Designing a minibinder against a DUF3168 domain-containing protein

The target was a DUF3168 domain-containing protein from Streptosporangiaceae.

Target sequence: MRSLADADPIPAALDLLAGSTRLAAELGGPGRVGAQHVPPYPRLRVRPTPGGSDNLLTGEAHVLVKLEALDSTDAPVGEWQLRQILYVALEELATLPALPYDDGQVVITDVASASGGGPVPEADGRGRYIATAAIHCHA

Starting binder sequence: SARDPRVMKAGFLKNFRRTIDWLRDIADNFEDAEAYKEYAREVYRKRARQARRFFGDPEDLLEEMGRLLDALLEEYERRRRAR

A model of the two together, with the target as the first chain:
Amino acid sequence: MRSLADADPIPAALDLLAGSTRLAAELGGPGRVGAQHVPPYPRLRVRPTPGGSDNLLTGEAHVLVKLEALDSTDAPVGEWQLRQILYVALEELATLPALPYDDGQVVITDVASASGGGPVPEADGRGRYIATAAIHCHA
Amino acid sequence: SARDPRVMKAGFLKNFRRTIDWLRDIADNFEDAEAYKEYAREVYRKRARQARRFFGDPEDLLEEMGRLLDALLEEYERRRRAR
Repeated sequence: MRSLADADPIPAALDLLAGSTRLAAELGGPGRVGAQHVPPYPRLRVRPTPGGSDNLLTGEAHVLVKLEALDSTDAPVGEWQLRQILYVALEELATLPALPYDDGQVVITDVASASGGGPVPEADGRGRYIATAAIHCHA
Repeated sequence: SARDPRVMKAGFLKNFRRTIDWLRDIADNFEDAEAYKEYAREVYRKRARQARRFFGDPEDLLEEMGRLLDALLEEYERRRRAR
């Protein structure tokens, strides 16, 4: 039986998005994609979020992935640019099922839902746009 | 570049071969043989729709994917009947 514990799509999603020159151009430079809330900003944060519908019978994972476009507080780019960052990220993620995966990686078989979400500023007033995608994979 | 259609098509097929291996490995988890076959066909149908979406000339890819599914299901039936 293939283990759900081994069916983690986050590393592949991060590698793709962090390596995207198109996304880096929208963010204003490289080094702006990751799992952490750290400078430089604007930044795209990528993390799993609860609510996926994993299949225990088959070991197929359905992982909800939260995408956060985090604005600069000192030199904000604004909601329109944050939204653009997210749409470019979602377009890049849509290519995941076509990428080759080595034997030690998961196979991503679908990015089943994608949305531009909406603005959800942080408590300190930092601009933030949030979207989610569902990524399907197996080990 | 990851944008080259030939590179992407080859990656898609490589992924599908691994998906066939996964479908083979989970066959014994199903109590109902017809449920397993239908699940495998649905996985194929989903990937076939994606192949048409990703590629402008998907026919060679779809033909190979169909062969792989047919071989999987024939192997499954042979093993079932041998029990």

All structures and outcomes here were computed predictions, and none was confirmed by experiment.

1. The substitutions M8F and D21E, both in the binder's first helix, ranked about level with the starting design, which remained the current lead. M8 had rested on target A98, and the larger phenylalanine reached L99 as well, while position 21 only grazed target R2 with either acid. Elsewhere, binder R3 lost its salt bridge to target E92.

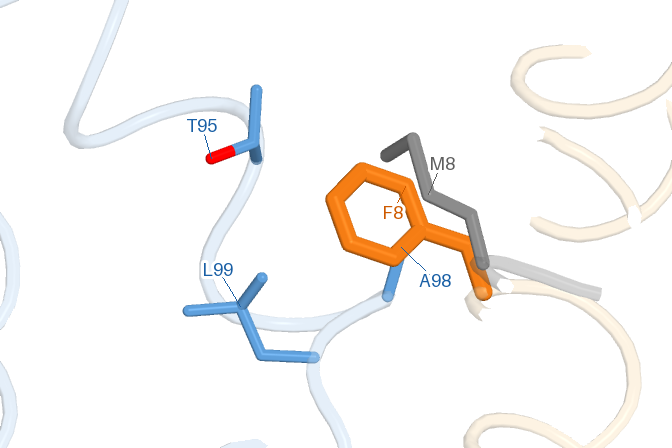
M8F is shown near target T95, A98 and L99, with the old side chain gray, the new one orange and target residues blue. The close-ups each come from a single predicted structure, whose polar contacts are dashed; a bond that most other predictions lack is treated as absent in the text.

2. G11L with D21Y left predicted affinity essentially unchanged. Leucine lay against target P100, which glycine had only skimmed, but binder M8 lost contact with target A98, so one nonpolar contact may have replaced another. Even a tyrosine at position 21 hardly reached target R2.

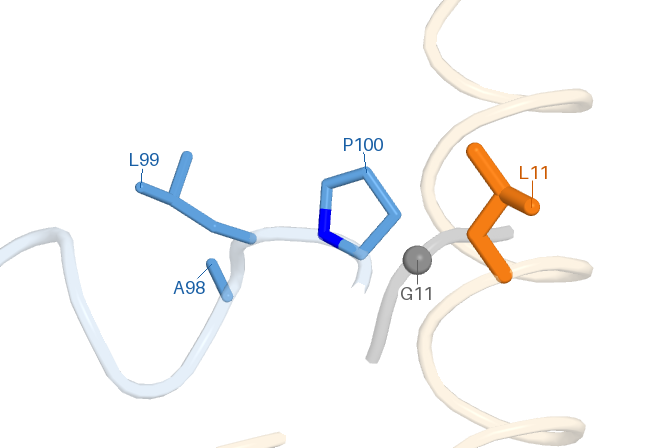
G11L is shown beside target A98, L99 and P100.

3. A variant combining N15F, W22S, Y39N and F54Q scored far below the current lead. Binder N15 had hydrogen-bonded to the target backbone at P97, L99 and Y101, which a phenylalanine side chain cannot do. The other substitutions removed aromatic rings that had covered the target around T58 and P97. The variant could not be placed reliably, so its contacts and each substitution's share of the drop were unknown.

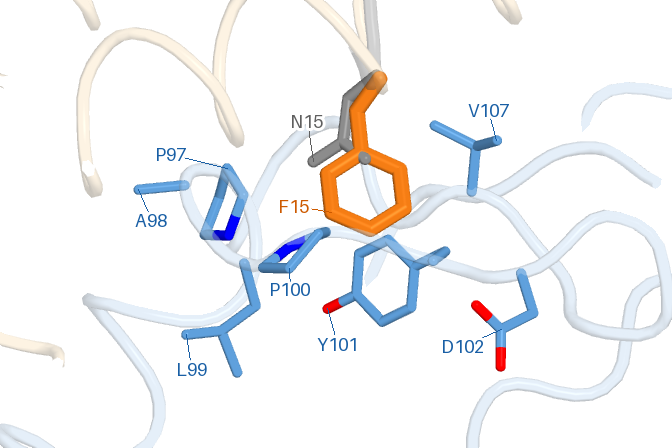
N15F is laid onto the earlier design's pose, near target P97 through D102 and V107.

4. N15Q alone made no appreciable difference to computed binding. The longer amide kept the hydrogen bond to the backbone of target Y101 but gave up those to P97 and L99. New contacts, including a salt bridge from binder K14 to target D103, may have compensated.

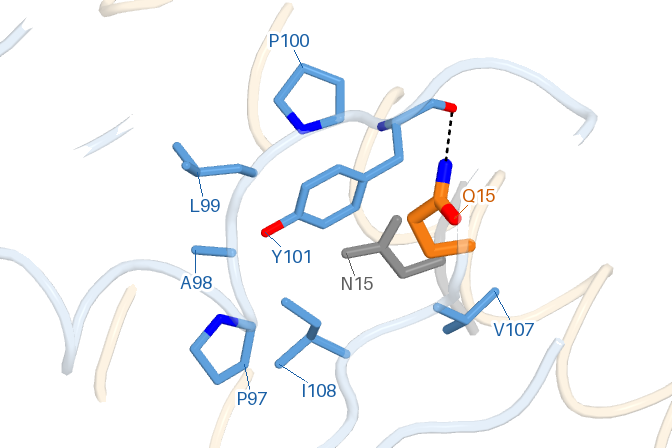
N15Q is shown with target P97 through Y101, V107 and I108.

5. With F12G and D25E, the ranking again held steady. Glycine gave up the contact F12 had made with target A98, while the longer acid at position 25 kept its salt bridge to target R2 and also lay along that residue. Either the F12 ring contributed little or gains elsewhere offset its loss.

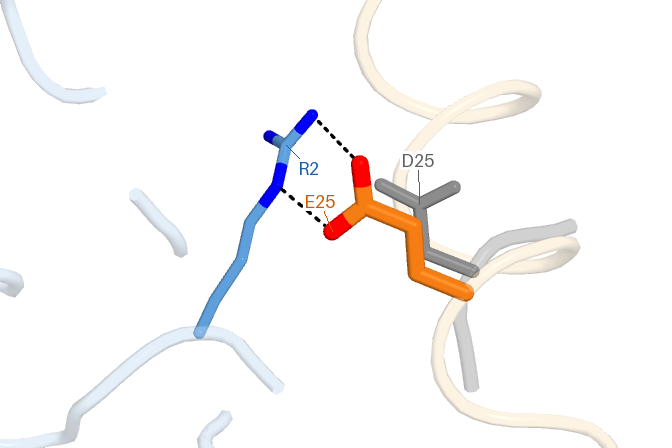
D25E is shown next to target R2.

6. T19N, in the first helix, ranked higher and became the current lead. Both threonine and asparagine hydrogen-bonded to target H138. The amide's longer reach may have suited that bond better, and binder Q50 gained contact with target P97, but other contacts were lost and the cause of the gain was unclear.

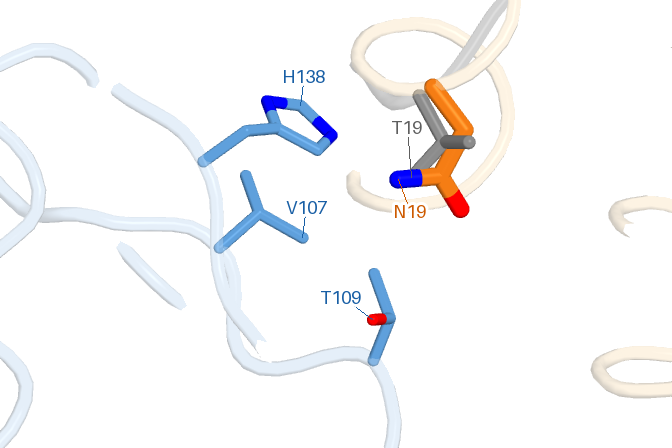
T19N is shown among target V107, T109 and H138.

7. Pairing F12L with R47Q produced a variant that scored about even with the current lead. Leucine still touched target A98, though no longer P97. In the second helix, glutamine stayed against target T109 but lacked arginine's hydrogen bond to the P97 backbone. Binder N15 picked up a bond there, perhaps making up the difference.

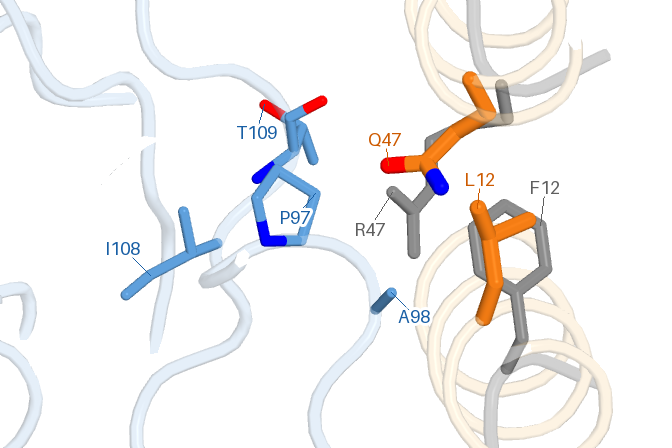
R47Q and F12L are shown with target P97, A98, I108 and T109.

8. Computed binding went down with Y39E. This second-helix tyrosine had leaned on target T58 and hydrogen-bonded to E60. Glutamate instead put a negative charge beside target E60, and the salt bridge from binder K46 to that residue disappeared. Repulsion between the acids probably compounded the loss of the ring.

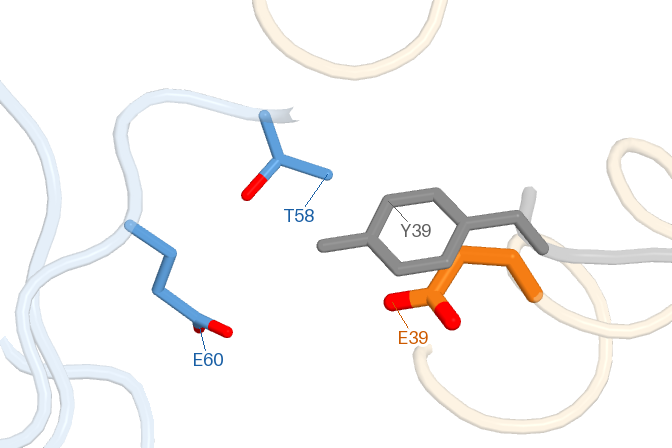
Y39E is shown beside target T58 and E60.

9. F30I, in the loop after the first helix, had little effect on predicted affinity. Phenylalanine had sat against target T58, whereas isoleucine only brushed it, suggesting that this contact was dispensable.

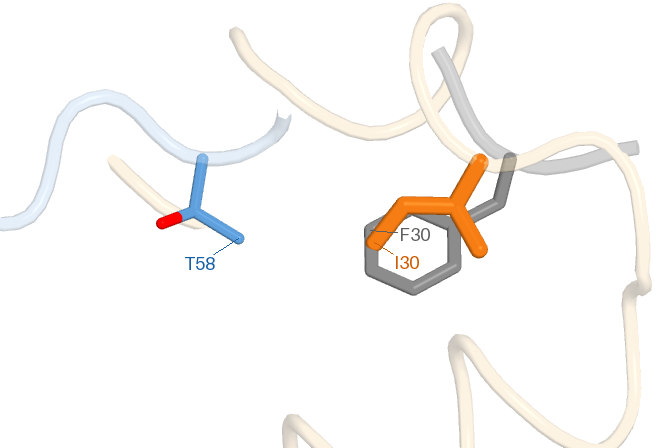
F30I is shown near target T58.

10. Predicted affinity was higher with N15R and Q50L, and both were carried forward. Arginine hydrogen-bonded to the target backbone at P97 and L99, where asparagine had used L99 and Y101, and its long side chain added packing against P97 and Y101. In the second helix, leucine gave up glutamine's hydrogen bonds to target T109 and D110 but fitted against P97 and D110. Better packing around target P97 was a plausible cause, although neither substitution was tested alone.

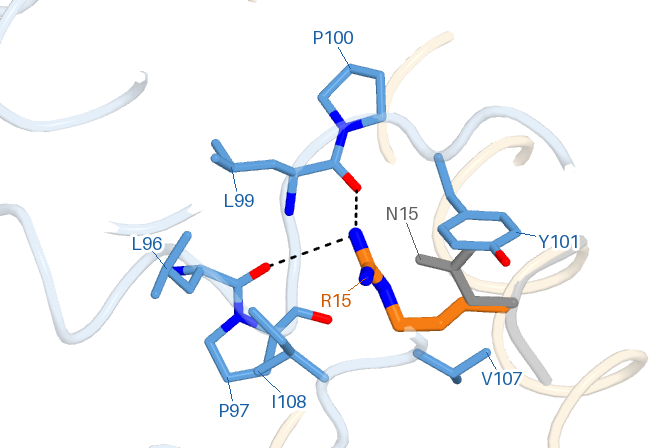
N15R is shown with target residues including P97, L99, Y101 and V107.

11. The variant carrying M8Q, W22F, D25E and K46V ranked lower than the current lead. Phenylalanine kept the aromatic packing at position 22 but lacked the indole NH for bonding to the backbone of target T58. Valine lost lysine's salt bridge to target E60 and its hydrogen bond to H136. Binder Q8 scarcely reached target A98, while E25 stayed paired with target R2. The missing polar contacts were likely contributors, though their effects could not be separated.

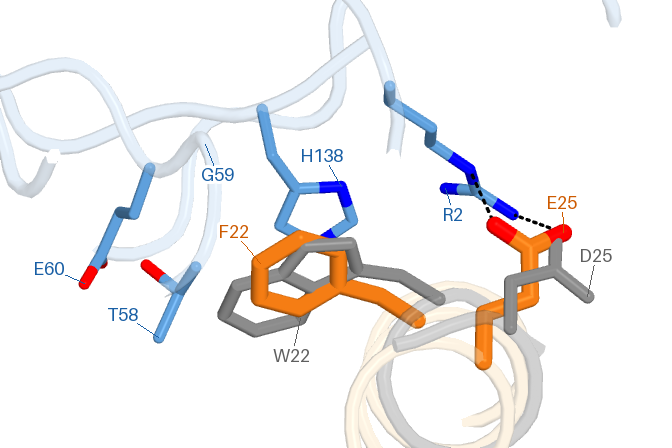
W22F and D25E are shown with target R2, T58, G59, E60 and H138.

12. L50M scored below the current lead. Methionine kept leucine's contacts with target P97 and D110 and added T109, while binder K14 traded its salt bridge to target D103 for a hydrogen bond to the Y101 backbone. These contacts did not clearly explain the drop. Branched leucine may simply have fitted better than the more flexible methionine.

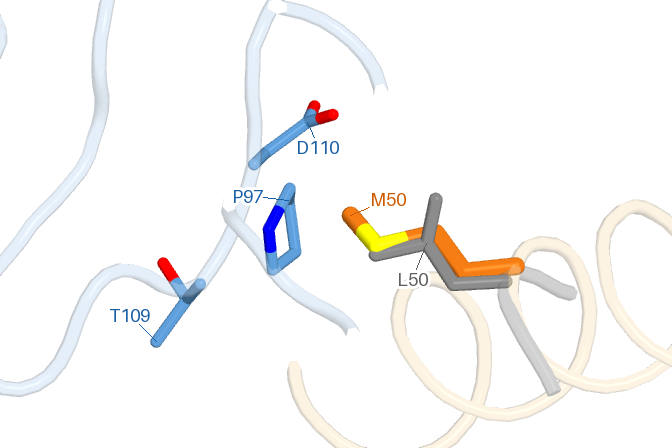
L50M is shown beside target P97, T109 and D110.

13. Computed binding fell sharply with R15Y, R18Q, N19M and D25E. Binder Y15 and Q18 held on only to target V107, losing the arginines' backbone hydrogen bonds, packing on Y101 and salt bridge to D103. Binder M19 touched target V107 and T109 but made no hydrogen bond to H138. Binder Y39 and K46 also let go of target E60. Since E25 kept its salt bridge and had been tolerated in variant 5, the other substitutions were the likelier causes.

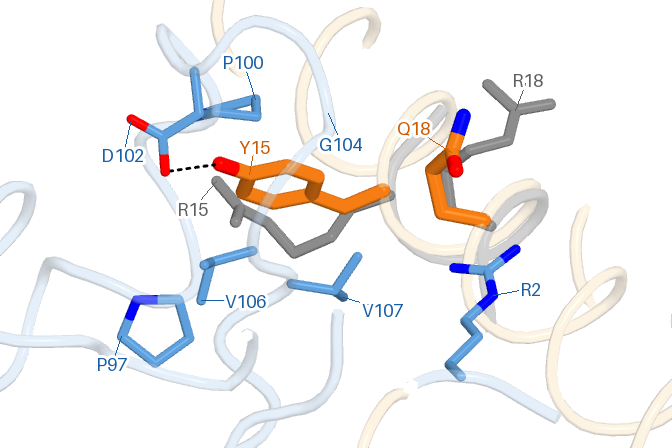
R15Y and R18Q are shown with target residues including P97, P100, D102 and V107.

14. R15N together with N19Q gave lower predicted affinity. The restored asparagine bonded to the backbone of target L99 and Y101 but lacked arginine's packing. Glutamine at position 19, just one methylene longer than asparagine, lost the hydrogen bond to target H138. Side-chain length may have mattered at either site or both.

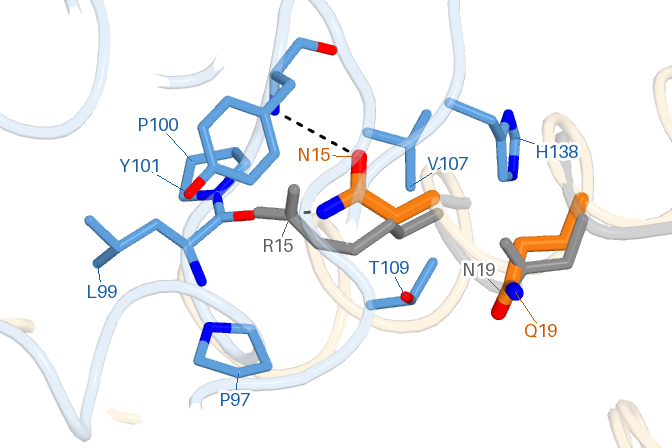
R15N and N19Q are shown with target residues including P97, L99, Y101 and H138.

15. The substitutions N19Y and W22D ranked far lower, and the variant had no dependable predicted placement. In the current lead, N19 had bonded to target H138, and W22 had nestled among target R2, E60 and H138. A bulky tyrosine may have crowded this site, while aspartate removed the ring and could have repelled target E60.

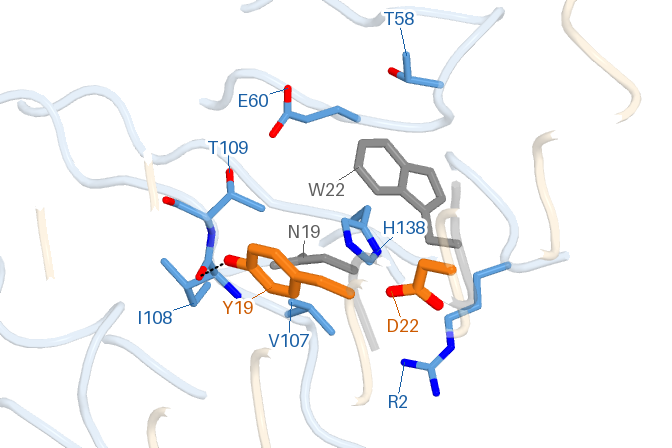
W22D and N19Y are shown with target residues including R2, T58, E60 and H138.

16. Computed binding went up with A10E, F30I, Y44F and E63R, making this variant the current lead. Binder positions 10, 44 and 63, in the first, second and third helices respectively, had no lasting target contact before or after. F30I, neutral by itself in variant 9, loosened contact with target L57 and T58. The interface thus offered no explanation, although an effect on the binder's own fold or charge distribution was possible.

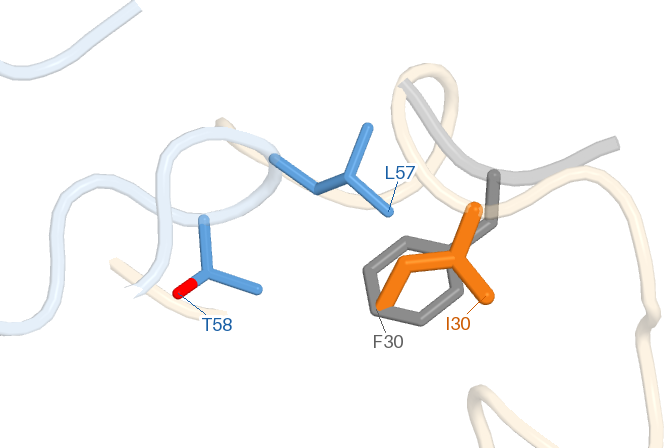
F30I is shown near target L57 and T58.

17. A variant with F12A, K14Y, R18F and L50K scored far below the current lead. Its position on the target was too uncertain to assign contacts. Binder K14 and R18 had formed salt bridges to target D103, which uncharged aromatic residues could not replace. Alanine also removed the ring next to target A98, and lysine introduced a charge where leucine had met P97. Any of these could have contributed.

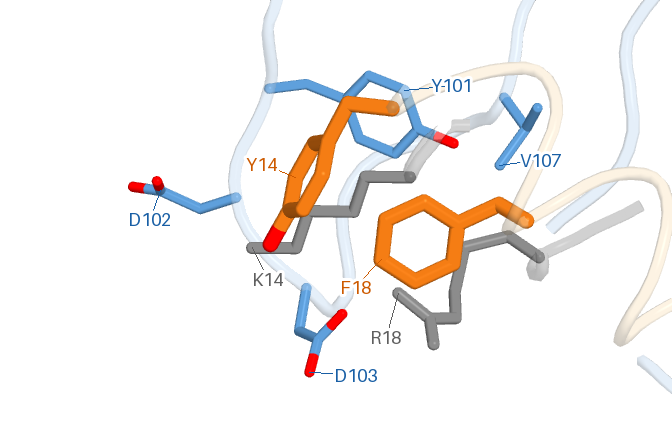
R18F and K14Y are shown with target Y101, D102, D103 and V107.

The best design overall was variant 16, which carried A10E, N15R, T19N, F30I, Y44F, Q50L and E63R. It ranked far higher than the starting design, and its interface was predicted with confidence.

Final binder sequence: SARDPRVMKEGFLKRFRRNIDWLRDIADNIEDAEAYKEYAREVFRKRARLARRFFGDPEDLLREMGRLLDALLEEYERRRRAR

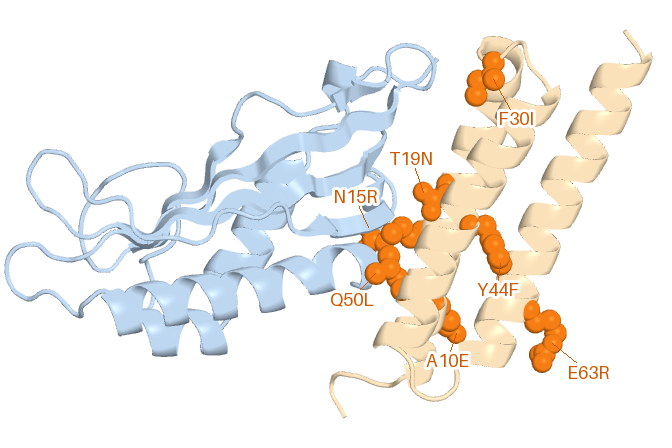
The final complex is shown with the target pale blue, the binder pale orange and the side chains that differ from the start as orange spheres.

On the binder's first helix, the predictions favored long, basic side chains at positions 14, 15 and 18. All lay against target Y101, with K14 and R18 pairing with target D103 and R15 bonding to the target backbone. They also favored asparagine at position 19, bonded to target T109 and H138, and tryptophan at 22, which combined broad packing with a hydrogen bond to target T58. Either acid at position 25 could pair with target R2.

On the second helix, the preferred residues were tyrosine at 39 and lysine at 46, both engaging target E60, and leucine at 50 against target P97. Binder positions 8, 12, 21 and 30 appeared more tolerant. Single substitutions supported N19, Y39 and L50, whereas the other preferences rested on combined changes and modelled contacts. The predictions argued against placing an acid beside target E60, using methionine at position 50, or trading the first helix's hydrogen-bonding and charged residues for bulky hydrophobic ones.